User: The target is a bacterial DUF6948 domain-containing protein.

Target sequence: MKNILVTTKHRGVFLAQADDDADISLKTLTGLKNGIMVINWRNGKGVQGIAVDGPENCKLSAMSDIPVLHDVTAVFSVTDAAAEKIWNHGK

Starting minibinder: QSNMSPEKRQALERLAQRTVKAAKEKGLKDADEAALLFYLAFSRAAREFGFETEDYDDFISLSESLMRQ

Predicted structure:
Amino acid sequence: MKNILVTTKHRGVFLAQADDDADISLKTLTGLKNGIMVINWRNGKGVQGIAVDGPENCKLSAMSDIPVLHDVTAVFSVTDAAAEKIWNHGK
Amino acid sequence: QSNMSPEKRQALERLAQRTVKAAKEKGLKDADEAALLFYLAFSRAAREFGFETEDYDDFISLSESLMRQ
Repeated sequence: MKNILVTTKHRGVFLAQADDDADISLKTLTGLKNGIMVINWRNGKGVQGIAVDGPENCKLSAMSDIPVLHDVTAVFSVTDAAAEKIWNHGK
Repeated sequence: QSNMSPEKRQALERLAQRTVKAAKEKGLKDADEAALLFYLAFSRAAREFGFETEDYDDFISLSESLMRQ
């Protein structure tokens, strides 16, 4: 799985895991796992800062798989350090 | 800013009611926990019923209100 941050035209920001062979250049992404919507972020570093350092001072939704996500405007790679905080924190 | 027809407004309200019911049945406690569910429900319905981006704000406002009931 590769860890990504996805933005959409409705000002949506999502953290998710995609298959390693997923085509993330598409404007519609499918089969995303362990998805979390970022509702707001007060991290002082913008959306990219979430992908690099994790969701510090961010409001997050409950986690759920995302079978399809439309209207994708950008995809960012999430660092391993950020991913530990997002999906593996506490264990 | 949404000047949608009465039919689209009714569909949006029914969507909010259905989605909030599903969120509560899943044990989601507030609009923040349910935010992903709300987004996906609206995104899917927008493709079917032709909702516009500005209709999302109305949908979220209504859904947040219904979550508090």

However plausible they seem, all structures and binding effects here are computed, not measured.

What does D32N/A35S/L40E do in the first round?

Advisor: It is predicted to bind far worse than the starting design, which remains the baseline. Originally, binder loop residue D32 forms a salt bridge with target K59, while A35 and L40 in helix 2 rest against target I39 and I66. The variant cannot be placed reliably, perhaps because it loses that charge pair and brings polar groups to hydrophobic surface.

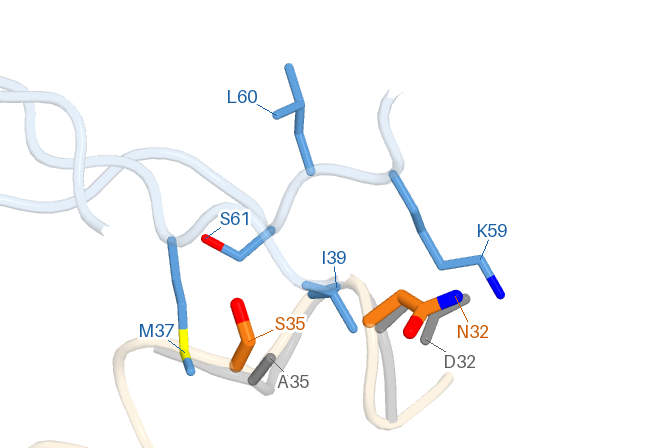
D32N and A35S overlaid on the earlier pose, with old side chains gray, new ones orange, and target M37, I39 and K59 blue. Each close-up shows one of several predicted models, with close polar atoms joined by dashes; only those that persist from model to model count as bonds in the text.

User: What about D32N/L40W/R47E/Y56A?

Advisor: The calculation strongly disfavors it and finds no dependable binding mode. Besides removing the charge that pairs with target K59, it puts a bulky ring by target I66, reverses the helix 2 charge beside target H70, and trims a helix 3 tyrosine that grazes target M37. Any of these could contribute.

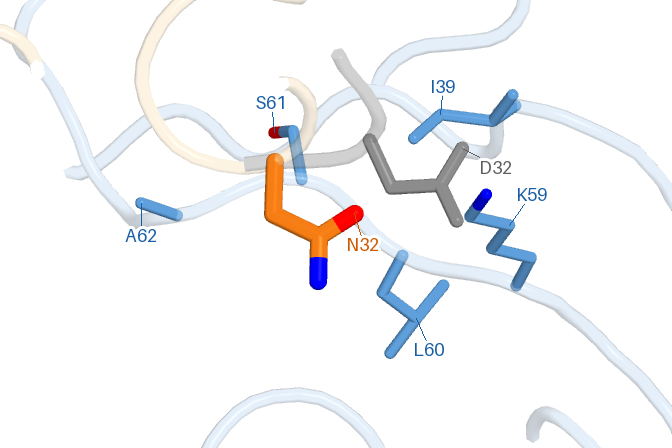
D32N with target I39, K59 and A62.

User: How does Q1S/K24R fare?

Advisor: It is predicted to bind better and becomes the baseline. Neither the binder's N-terminal residue nor position 24 in helix 1 touches the target consistently, before or after, so the contacts do not explain the gain.

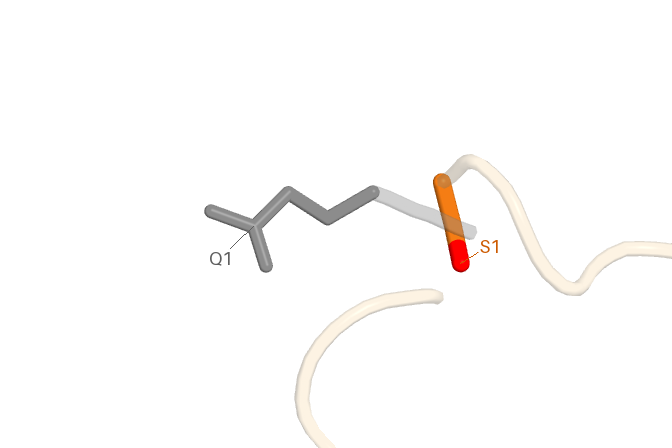
Q1S, with no target residue near enough to draw.

User: What happens with E33N/Y39N/S43L/R47F?

Advisor: These helix 2 mutations are predicted to be highly deleterious. In the baseline, binder Y39 hydrogen-bonds to target T8 and nestles among H10, G12, F14 and M37. The variant shifts: N39 meets target T73, L43 lies against target T7, V47 and F76, F47 leaves target H70, and position 33 loses its backbone hydrogen bond to target A62. Losing the tyrosine ring may remove an anchor for the original pose.

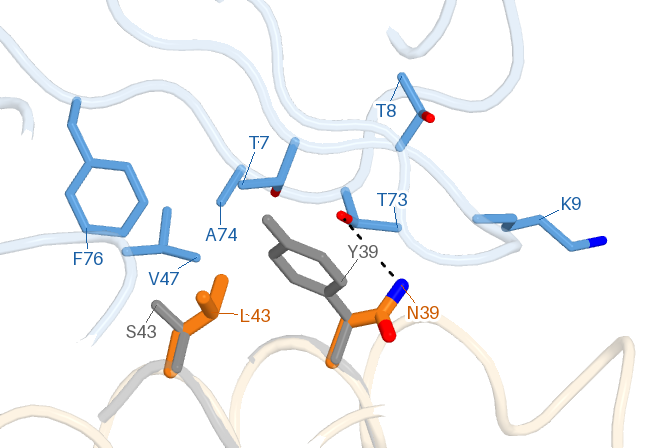
Y39N and S43L near target T7, V47, T73 and F76, with the old binder overlaid on the new pose.

User: And E33Q/A35N/L36N?

Advisor: Predicted binding is much worse, with no trustworthy placement. Binder L36, in helix 2, normally sits against target F14, M37, S64 and I66, while A35 covers target I39. Two polar asparagines probably suit this largely hydrophobic patch poorly.

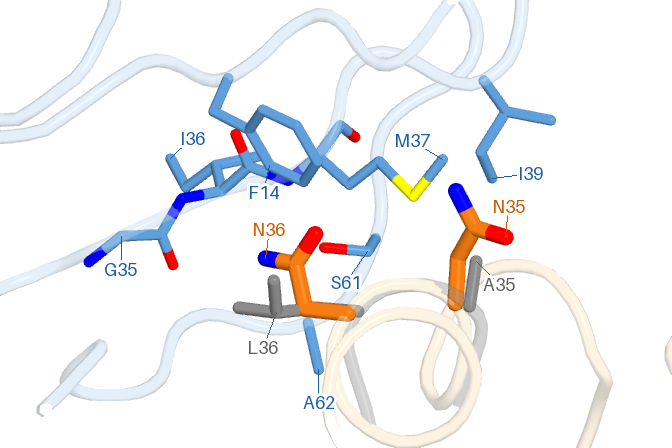
L36N and A35N overlaid on the earlier pose, beside target F14, M37 and I39.

User: What does E33I/Y56S do?

Advisor: It is heavily disfavored by the calculation, and its pose is uncertain. Binder E33 bonds to target A62 through its backbone, which isoleucine could also do, and Y56 only brushes target M37, so the contacts explain little. Branching close to the backbone or loss of the aromatic ring might disturb the binder's own structure.

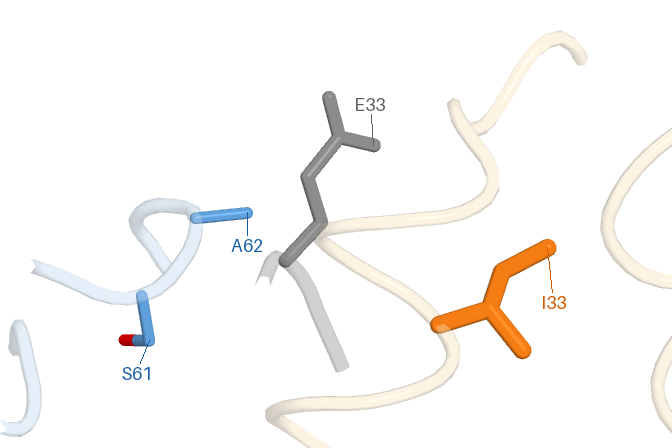
E33I overlaid on the earlier pose, near target S61 and A62.

User: How about D32N/A35L/L36K/R47Q?

Advisor: This variant is predicted to bind far worse, and no convincing complex emerges. L36K would bring a charge to the patch around target F14, M37 and I66, a likely penalty. However, A35L may also crowd target I39, D32N gives up the salt bridge, and R47Q alters the partner of target H70.

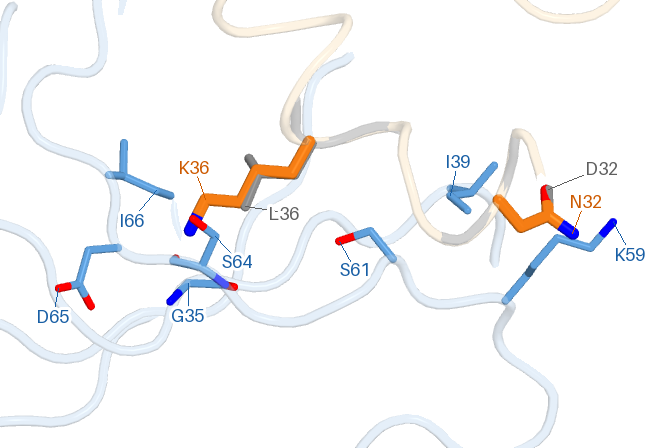
L36K and D32N overlaid on the earlier pose, with target I39, K59, S64 and I66.

User: What is the result for E33L/Y39M?

Advisor: The pair is predicted to be severely deleterious, leaving the binding mode unresolved. Methionine is hydrophobic but lacks both the hydroxyl that can bond to target T8 and the flat ring that fits by target G12 and F14. That is a plausible cause, though E33L may share responsibility.

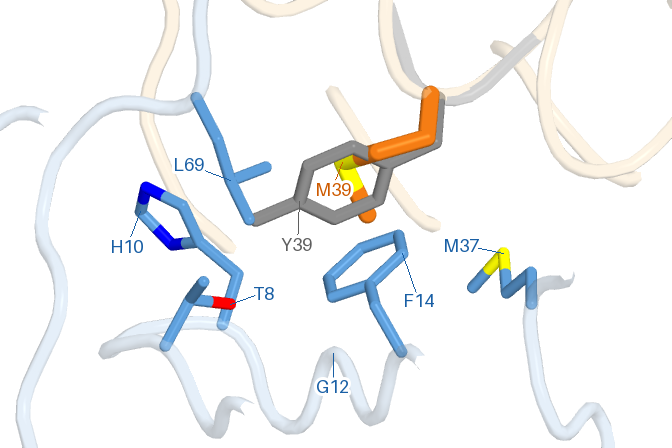
Y39M overlaid on the earlier pose, among target T8, H10, G12, F14 and M37.

User: And A11I/E33Q/R44Q?

Advisor: The calculation favors it, so these mutations join Q1S/K24R in the baseline. Binder Q33 keeps the backbone bond to target A62, Q44 in helix 2 now grazes target H70, and I11 in helix 1 makes no lasting target contact. With so little interface change, the reason is unclear. Glutamine's acceptance at 33 does suggest that the asparagines are the problem in E33Q/A35N/L36N.

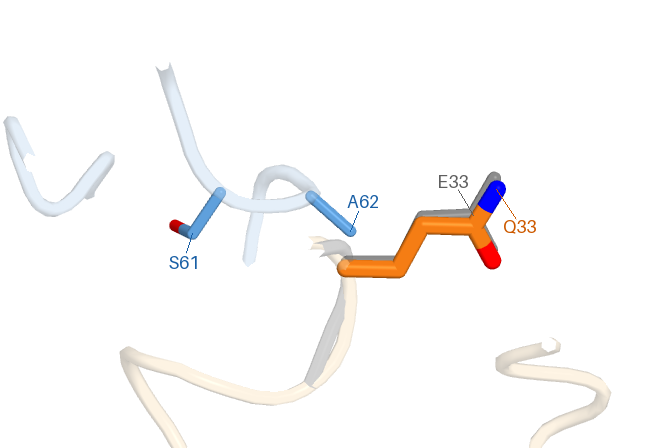
E33Q beside target S61 and A62.

User: What comes of L28A/D32N/T53V/Y56F?

Advisor: It is predicted to bind much worse than the new baseline. Binder N32 still touches target I39 and K59 but forms no salt bridge. Similarly, V53 in helix 3 stays against target H10 but lacks threonine's hydrogen bond. Both swaps roughly preserve shape, which points to the polar interactions, although faint contacts from binder positions 28 and 56 also vanish.

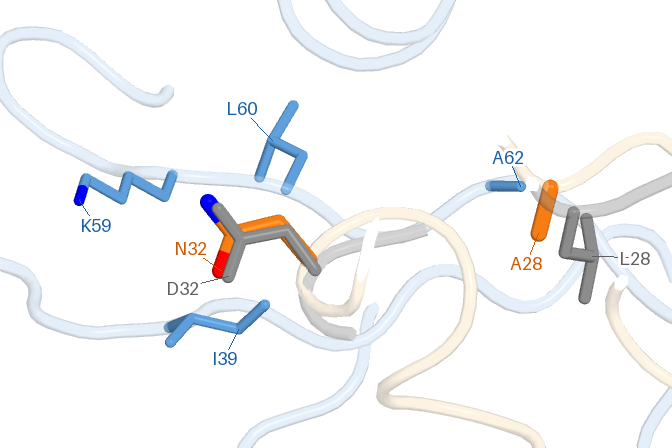
D32N and L28A with target I39, K59 and A62.

User: How does Y39H/L40Y/S43E do?

Advisor: It is strongly disfavored by the calculation, with no reliable pose. Histidine may be too short and polar to replace binder Y39, and tyrosine may be too large against target I66. Binder S43 also lies near target H70 and D71, where glutamate could be repelled by the aspartate.

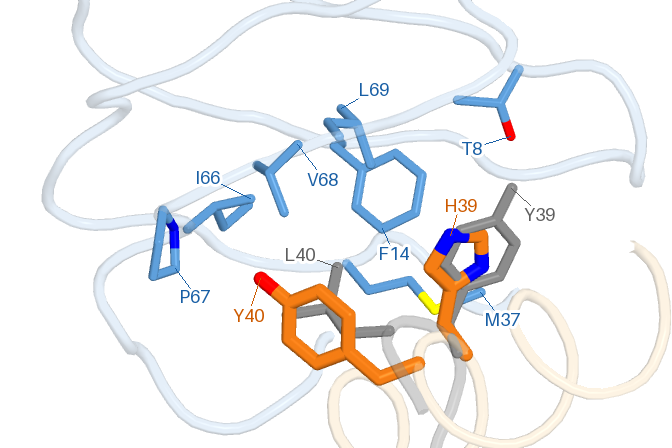
Y39H and L40Y with target T8, F14, M37 and I66.

User: What about L40I/R47F/E52I?

Advisor: Predicted binding is far worse. Binder I40 still meets target I66, F47 still meets target H70, and loop position 52 still skims target H10. Binder L36 and Y39 even add contacts with target G35 and L69. The evident loss is the salt bridge that R47 makes to target D71 in this baseline, so the extra packing may not compensate for that charge pair.

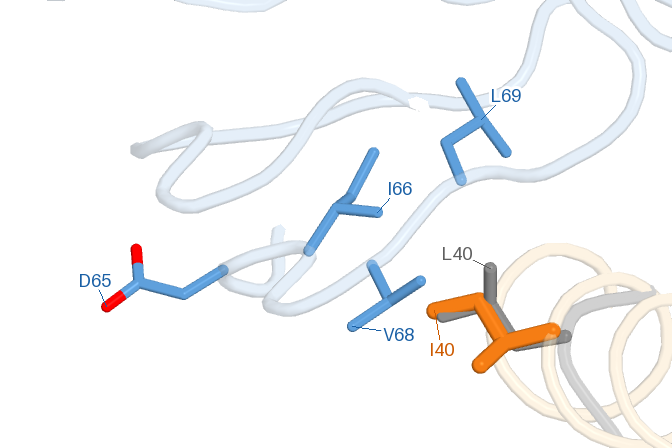
L40I near target I66, V68 and L69.

User: And Q33K/F42L?

Advisor: This round is predicted to be deleterious. Binder K33 keeps the backbone bond and adds packing against target A62, but in helix 2, L42 loses the contact F42 makes with target H10. Binder T53 and Y56 pick up contacts with that histidine, yet these may not replace an aromatic neighbor.

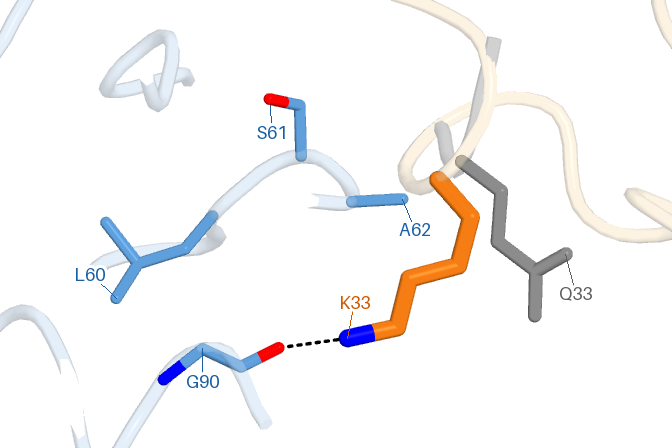
Q33K beside target L60, S61 and A62.

User: What does L28F/F42W/F51E do?

Advisor: It is predicted to bind worse. Binder loop residue F28 leans more fully on target A62, and W42 retains contact with target H10. However, loop residue 51 loses its light touch on H10, and binder T53 loses both its hydrogen bond and its packing there. The larger ring or the new charge may displace T53.

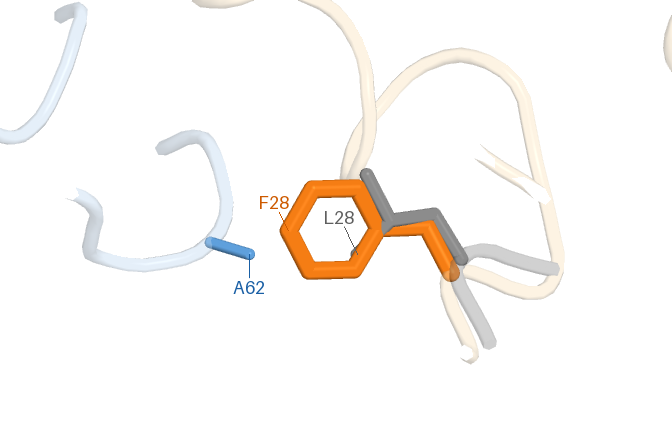
L28F next to target A62.

User: How about L36I/L37Q/F38I/I60V?

Advisor: The set is predicted to be beneficial and is carried into the baseline. Binder I36 gives up target F14 but adds target G35 and I36, while keeping M37, S64 and I66. Next along helix 2, Q37 hydrogen-bonds to target S64, which a leucine side chain cannot do, and binder A35 gains contact with target M37. Binder positions 38 and 60 stay off the interface. The new packing and hydrogen bond plausibly help, but neither is tested alone.

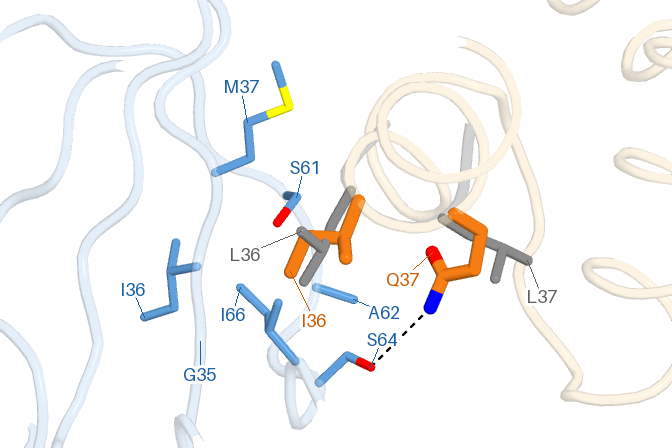
L36I and L37Q with target G35, I36, M37, S64 and I66.

User: What happens with L28V/I36V/Q44E/T53I?

Advisor: The calculation disfavors it by a wide margin. The smaller binder V36 no longer reaches target G35 and I36, and V28 loses a faint contact with target A62. Binder I53 keeps target R11 but loses both the hydrogen bond and the packing with target H10. These losses seem to outweigh a new hydrogen bond from E44 to target H70 and added packing of Y39 against target T8.

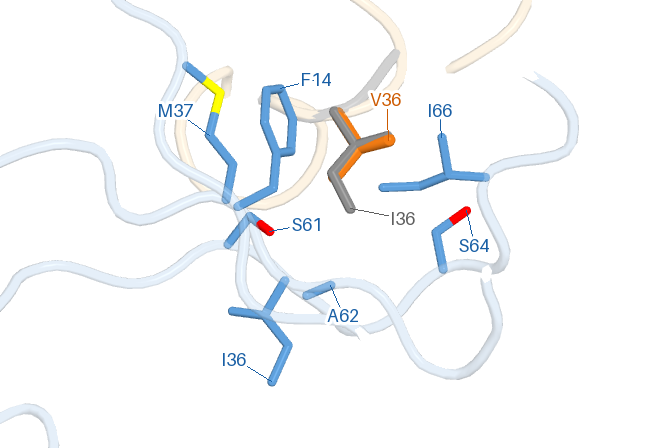
I36V among target I36, M37, S64 and I66.

User: Which design is best overall?

Advisor: The one carrying Q1S/A11I/K24R/E33Q/L36I/L37Q/F38I/R44Q/I60V, which has a confidently modelled interface and is predicted to bind far better than the start.

Its sequence: SSNMSPEKRQILERLAQRTVKAAREKGLKDADQAAIQIYLAFSQAAREFGFETEDYDDFVSLSESLMRQ

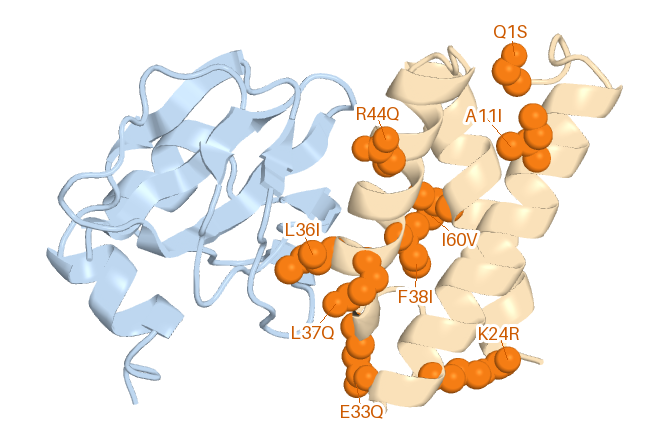
The whole final complex, with the target pale blue, the binder pale orange and side chains that differ from the start as orange spheres.

User: What does this target want from a binder?

Advisor: The predictions favor a helix that lays closely fitting nonpolar side chains across target F14, M37, I39 and I66. On the binder, that means a small alanine at 35, isoleucine or leucine at 36, leucine at 40, and tyrosine at 39, which also hydrogen-bonds to target T8.

Around this core, they favor matched polar partners: binder D32 with target K59, R47 with target H70 and D71, Q37 with target S64, and T53 with target H10, which F42 also contacts. The final model further pairs binder D57 with target R11 and the backbone of Q33 with target A62.

The calculations argue against polar or charged residues in the hydrophobic core, bulky rings at binder position 40, replacing Y39 or F42, removing the charges of D32 or R47, and losing the T53 hydroxyl. Added contacts do not by themselves ensure better predicted binding. Because every round combines mutations, each single-position preference remains an inference.